The target was a ubiquitin-like domain-containing protein from Betaproteobacteria.

Target sequence: MKVNVFLQSELLRDIEVVEIESDAGHAKLHEACLLKLGEGRGEEFFLFVEDEDDERSFEKLPHIPEGLRVHLHRLKGVDVIVRYAGRDVRRSFRPSTTIGRVKRWATEELGIAPTDATEMMLQVHGTDNRPDADTHIGTLVEAPQHRVVFDLVPSPRVNG

Starting minibinder sequence: MTLKEIAEKALKLAEGKNEAIVKMLEYLVNLFAEKGDNATRDEYEDARKRLKIVQILAKKKGGYSDEFINYVEELLEIVEKKEAKA

In silico complex, binder last:
């Protein structure tokens, strides 16, 4: 049975869709994702599952689920700095880490109450770019660059 | 319209087209029918992610009306608000 895998990368402007058999192995998925980059590159890319850690890795999946999100990146880690009120918090994350996970980590490290944190968002420092919560941080960092700096800023108020 | 009602309208417009979209919308209709406005933050987060998959697939595959796209966007807006408040 074929499923859709959603690929982000430092080299892609938009999310790409990869169709693959649900029982495909890591190597097959990696190859299919590389084809979406368009050009034969001599550089090695690493494939990561979204928000991957020891508990959420490709090896822990019995099959590729419909809608699996992945990332291709030339580096294994991204140094993240989040700035708030004269303080910086810093951590290395895998490139497939979402903006939402980074914000949760940062607000916890900064001691920001969860209710206040819902009123905040990450903005790429020095820009107007406020990436969506499901954006992988790897899309914001093209090798050899390996660091991204965010400001934690108020969200616009939305009345429904 | 409730989340359930909007999801049902989107599902009707998707029937007979992409099967992954249909299955995701069916899941969401059932979730909203059972939980209404009382889902957990994790359930709203899951709904948001599924709706973004639907949005991406619909745009890539084509053949979906503006009406369908608008229902998906409306669902996303409501779910994002509920996730933030849950």

All structures and binding outcomes below were computed, not measured.

The first mutant carried R48K and A84V, which were predicted to weaken binding relative to the starting binder, the initial parent. Binder R48 in helix 3 had formed a salt bridge with target D134, and A84 in helix 4 had grazed target T118. Neither replacement held a steady contact, and the binder adopted a different pose. Lysine may have lacked arginine's reach, but the two mutations were not separated.

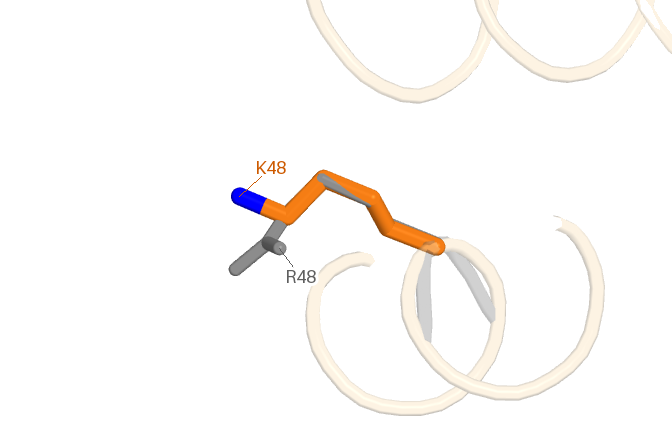
R48K, with the old binder overlaid on the new pose and no target residue near enough to draw; close-ups show old side chains in gray, new ones in orange and target residues in blue. Each close-up shows one of several predicted models, with close polar atoms joined by dashes; only those that persist from model to model count as bonds in the text.

With N18D, the binder likely ranked above the parent, and this mutant became the new parent. Neither side chain at this loop position made steady contact with the target. Elsewhere, binder K23 gained packing against target E66 and binder R41 against target R104, while binder E45 approached the like-charged target D51. Any benefit was presumably indirect.

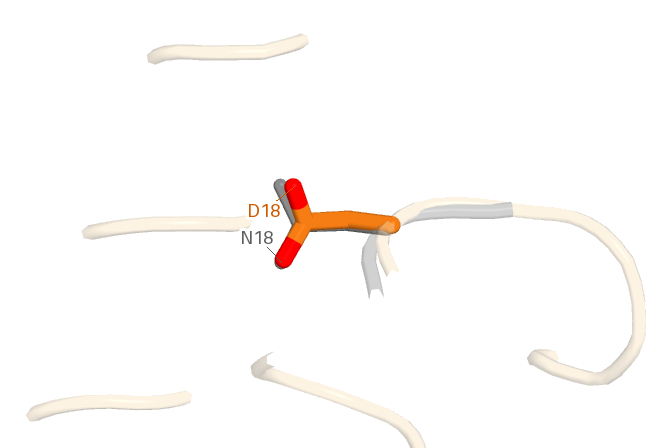
N18D, with the old binder overlaid on the new pose and no target residue in range.

The E80K mutant was predicted to bind far less well than the parent. This helix 4 position had no steady target contact with either charge, yet binder R41 lost its packing on target R104 and binder K49 its salt bridge to target D51. The contacts did not reveal how the charge reversal caused this.

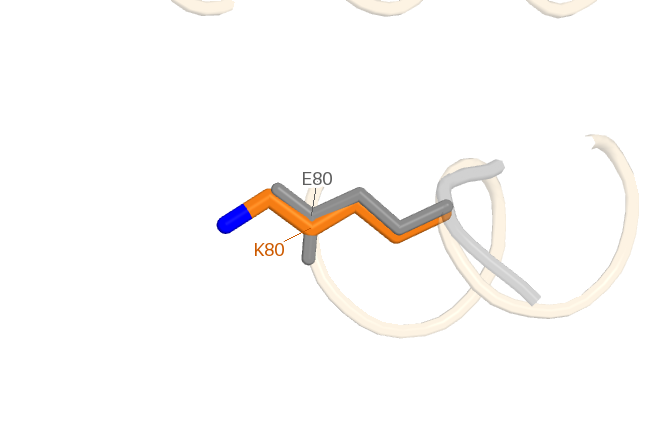
E80K, with no target residue close enough to draw.

In the prediction, R50K made binding much weaker. Binder R50 in helix 3 had hydrogen-bonded to the backbone of target E66 while lying near the positive target R69. Lysine kept the unfavorable charge pairing but lost the hydrogen bond that had probably offset it.

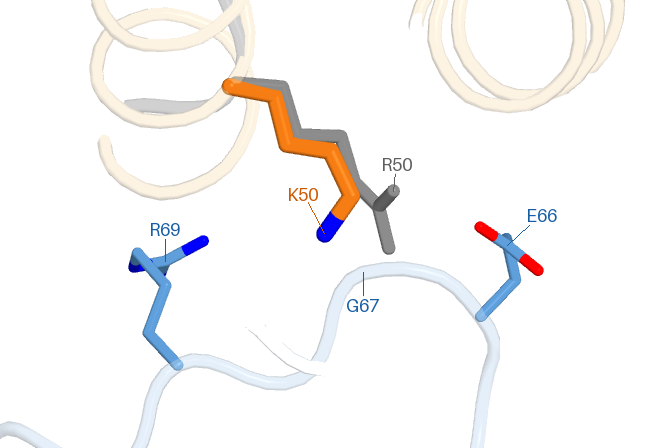
R50K beside target E66, G67 and R69.

With R50H, the binder likely ranked below the parent. Histidine gave up the bond to target E66, but packed on target F6 and R69 and hydrogen-bonded to R69 and the G67 backbone. The pose shifted: binder A20 met target I15, and binder K23 left target K2 and E66 for F6 and V17. The replacement bonds may explain why histidine cost less than lysine.

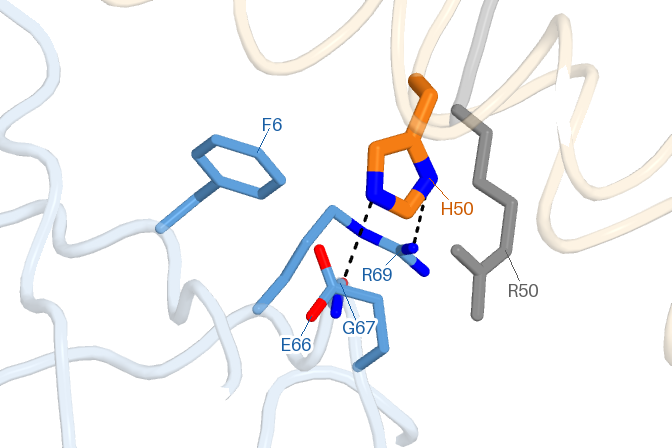
R50H beside target F6, E66, G67 and R69.

The mutant carrying D42E and I56V, both in helix 3, underperformed the parent in modelled binding. Position 42 had no steady contact before or after. Binder I56 had brushed target I15, whereas the smaller valine brushed target D14, and binder R41 no longer packed on target R104. These small changes did not single out either mutation.

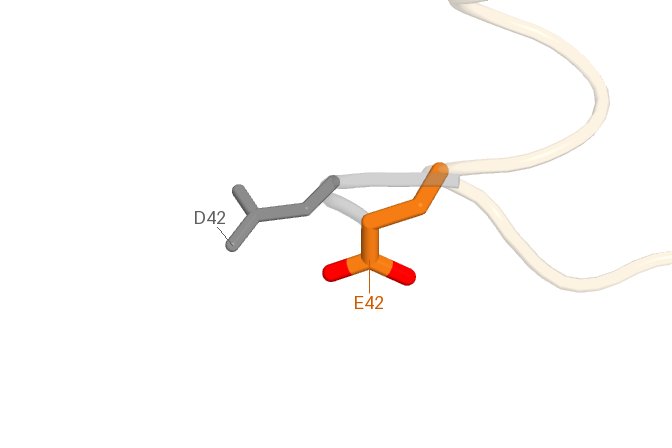
D42E, with no target residue within drawing distance.

K23M was expected to weaken binding. Binder K23 in helix 2 had hydrogen-bonded to the backbone of target K2 and packed on target E66. Methionine, which has no amine to donate that bond, only skimmed target K2, N4 and E66. The packing of binder R41 on target R104 was also lost.

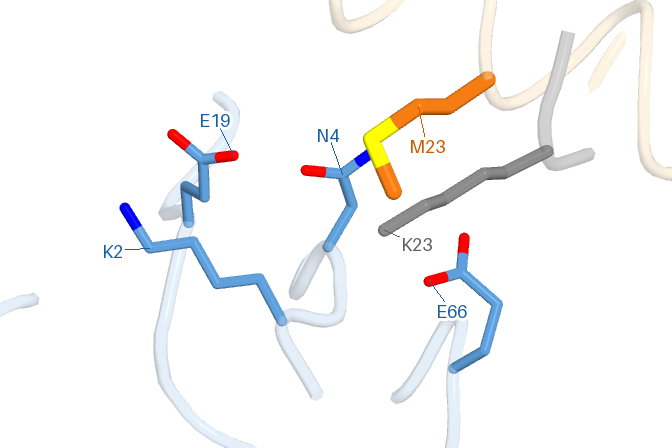
K23M beside target K2, N4, E19 and E66.

With E19L and I56E, the binder likely fell below the parent in affinity. In helix 2, leucine removed a like-charge pairing between binder E19 and target E19 and packed on target V17. E56, however, lost isoleucine's light contact with target I15. The pose shifted, moving binder K23 from target K2 and E66 to F6 and V17. A charge at the nonpolar position 56 may have outweighed any gain from leucine, although neither mutation was tested alone.

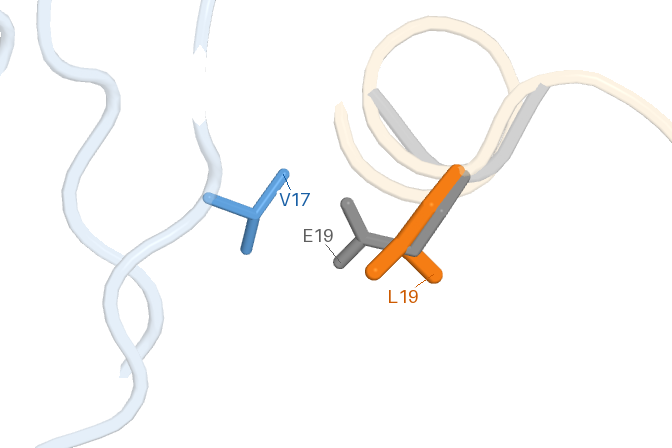
E19L beside target V17, with the old binder overlaid on the new pose.

The I53M mutant was computed to bind far more weakly than the parent. Binder I53 in helix 3 had packed on target F6 and R69. Methionine packed on F6 and I15 instead, and binder L57 also gained contact with F6. This packing did not account for so large a decline.

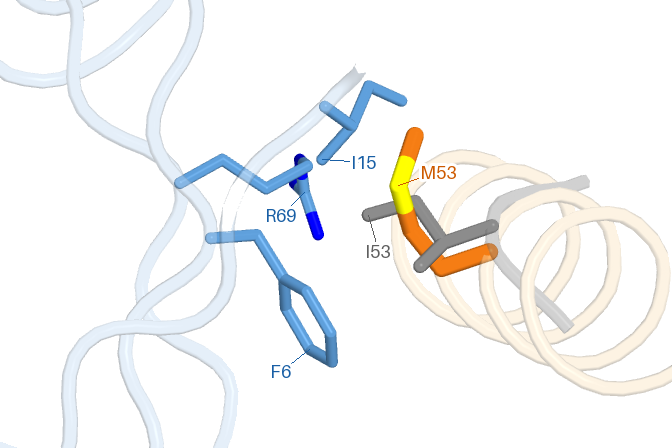
I53M beside target F6, I15 and R69.

M24N was predicted to weaken binding sharply. Binder M24 in helix 2 had packed on target F6, whereas the shorter, polar asparagine made no steady contact. The neighboring K23 also lost its hold on target K2 and E66, suggesting that methionine helped seat this helix.

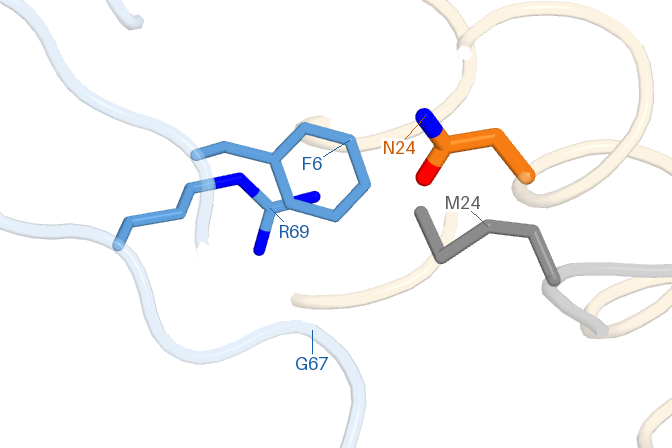
M24N beside target F6, G67 and R69.

With K4A and I53Q, the binder likely ranked far above the parent, which it replaced. Position 4 in helix 1 had no steady target contact in either form. Q53 retained isoleucine's packing on target F6, traded R69 for G67, and added a hydrogen bond to the G67 backbone. In the shifted pose, binder M24 packed on target E66, I56 on target F6 and L57 on target N4, while binder K23 lost its contacts with target K2 and E66. Glutamine plausibly suited a site where an aromatic ring adjoins accessible backbone, but K4A may also have contributed.

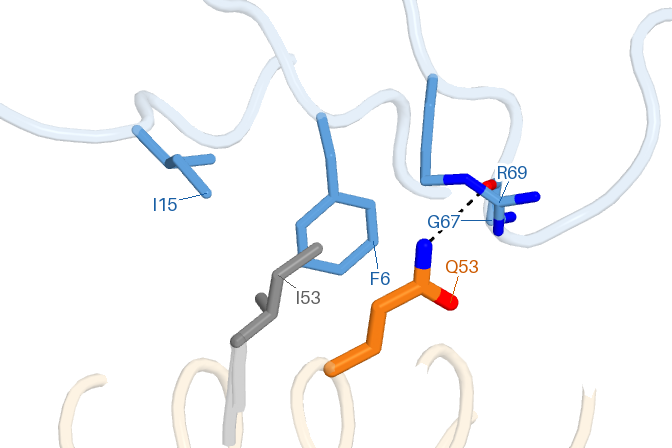
I53Q beside target F6, I15, G67 and R69.

The mutant carrying A20K and A84H fell far short of the new parent in predicted binding. Binder A20 in helix 2 had packed on target E66. Lysine instead hydrogen-bonded to the backbone of target I15, formed a salt bridge with E16 and packed on V17. H84 lost alanine's faint contact with target T118. Meanwhile, binder K60 left target V17, and binder K61 lost its salt bridge to target E19, so the new contacts may have displaced more useful ones.

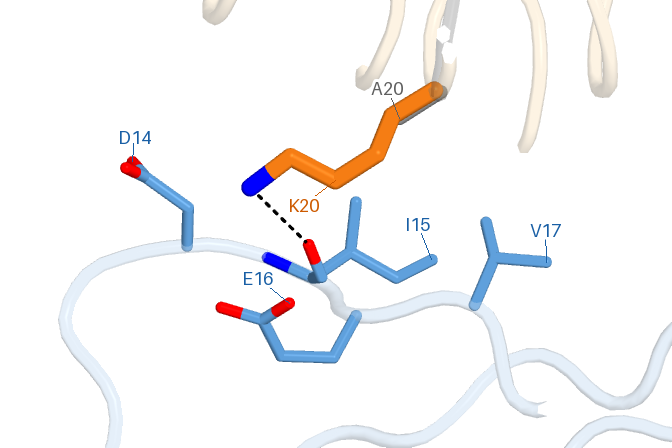
A20K beside target D14, I15, E16 and V17, with the old binder overlaid on the new pose.

Together, M24S and A84S were expected to make binding much weaker. Binder M24 had packed on target E66, but serine only grazed target F6. S84 made no steady contact with target T118, and binder Q53 stopped packing on target G67. The result was consistent with a need for bulk at position 24, without excluding an effect of A84S.

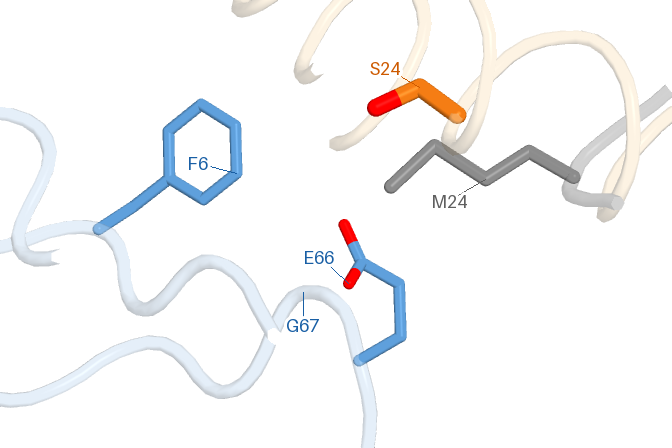
M24S beside target F6, E66 and G67.

With M24Q, the binder likely ranked below the parent. Glutamine replaced methionine's packing on target E66 with a hydrogen bond and packed on target F6. The pose shifted, however: binder Q53 lost its packing and hydrogen bond at target G67, binder I56 left target F6, and binder E19 approached the like-charged target E19. Glutamine's length may have made it more tolerable than asparagine or serine, but its polarity appeared to favor a poorer arrangement.

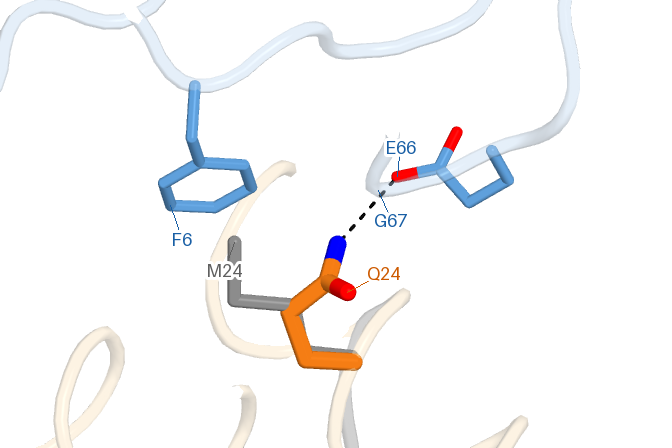
M24Q beside target F6, E66 and G67, with the old binder overlaid on the new pose.

The I56P mutant greatly underperformed the parent in modelled binding. Binder I56 had packed on target F6 and I15, whereas proline made no steady contact and the binder took a different pose. Proline lacks a backbone NH, so it may have distorted helix 3 as well as removing nonpolar packing.

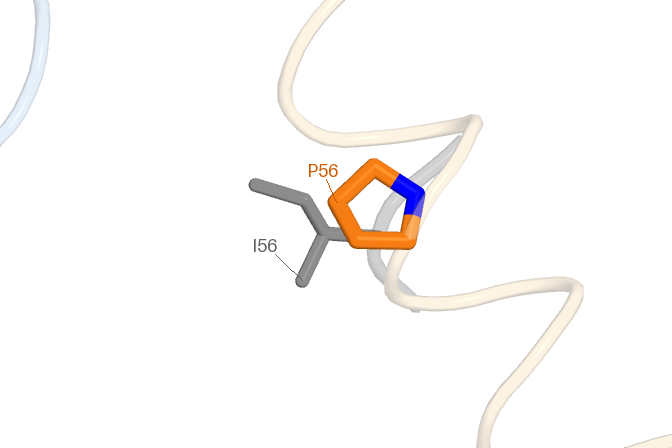
I56P, with the old binder overlaid on the new pose and no target residue in range.

The combination of D42E and K49F was predicted to weaken binding greatly. E42 lost aspartate's marginal contact with target R104. Binder K49 in helix 3 had formed salt bridges with target E50 and D134 and packed on target R69 and D134. Phenylalanine removed the like-charge pairing with R69 but kept only the packing on that residue, and binder K61 lost its bridge to target E19. Loss of charge pairing was the likelier cause, though K49F was not isolated.

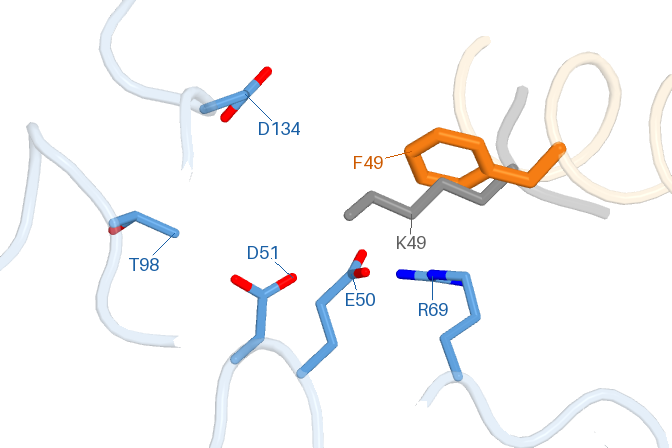
K49F beside target E50, D51, R69, T98 and D134.

With Q53L, the binder likely ranked far below the parent. Leucine packed on target F6 and R69, as isoleucine had, but lost glutamine's packing and backbone hydrogen bond at target G67. The contacts of binder M24 with target E66 and binder K61 with target E19 also disappeared, as did packing of binder K49 on target D134. This single mutation supported a role for the glutamine amide in holding the pose.

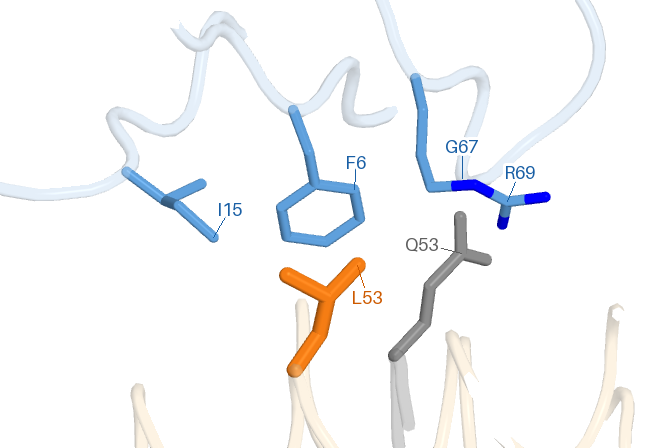
Q53L beside target F6, I15, G67 and R69.

The mutant carrying D42A and A84G was computed to bind far less well than the parent. A42 lost aspartate's slight contact with target R104, while G84 grazed target T118 as alanine had. The contacts offered little explanation, although glycine may have loosened helix 4.

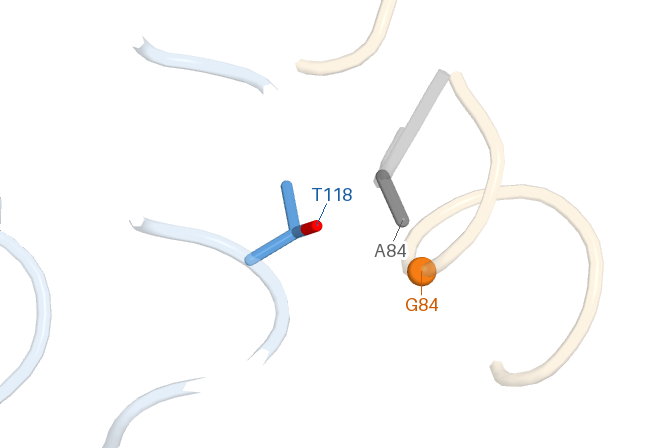
A84G beside target T118.

The best design overall carried K4A, N18D and I53Q. It was predicted to bind far better than the starting binder, with a confidently modelled interface.

Final sequence: MTLAEIAEKALKLAEGKDEAIVKMLEYLVNLFAEKGDNATRDEYEDARKRLKQVQILAKKKGGYSDEFINYVEELLEIVEKKEAKA

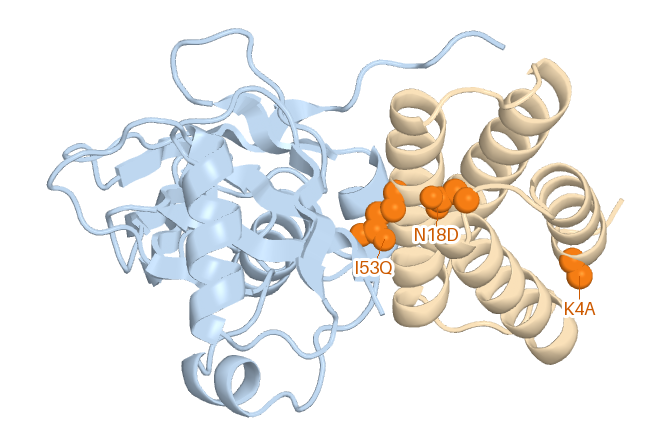
The final complex, with the target in pale blue, the binder in pale orange and side chains that differ from the start as orange spheres.

The predictions favored a binder whose helix 3 combined nonpolar packing, backbone hydrogen bonds and salt bridges. Binder I56 and L57 supplied nonpolar side chains for the target surface around N4, F6, I15 and V17. Binder Q53 and R50 supplied long hydrogen-bond donors for the backbone of target G67 and E66, respectively. Positive side chains at binder positions 48, 49 and 52 paired with the acidic group of target E50, D132 and D134, flanked by salt bridges from binder E45 to target R104 and binder K61 to target E19. In helix 2, a small A20 and a long, nonpolar M24 packed on target E66. Aspartate was preferred to asparagine at binder position 18, despite making no steady contact.

The predictions disfavored polar replacements for binder M24, purely nonpolar residues at position 53, lysine or histidine at 50, proline at 56 and charge reversal at 80. Losses on changing positions 20, 42, 48, 49 and 84 came only from paired mutations and were harder to assign. New contacts were often not enough to improve predicted binding, particularly when existing ones were lost.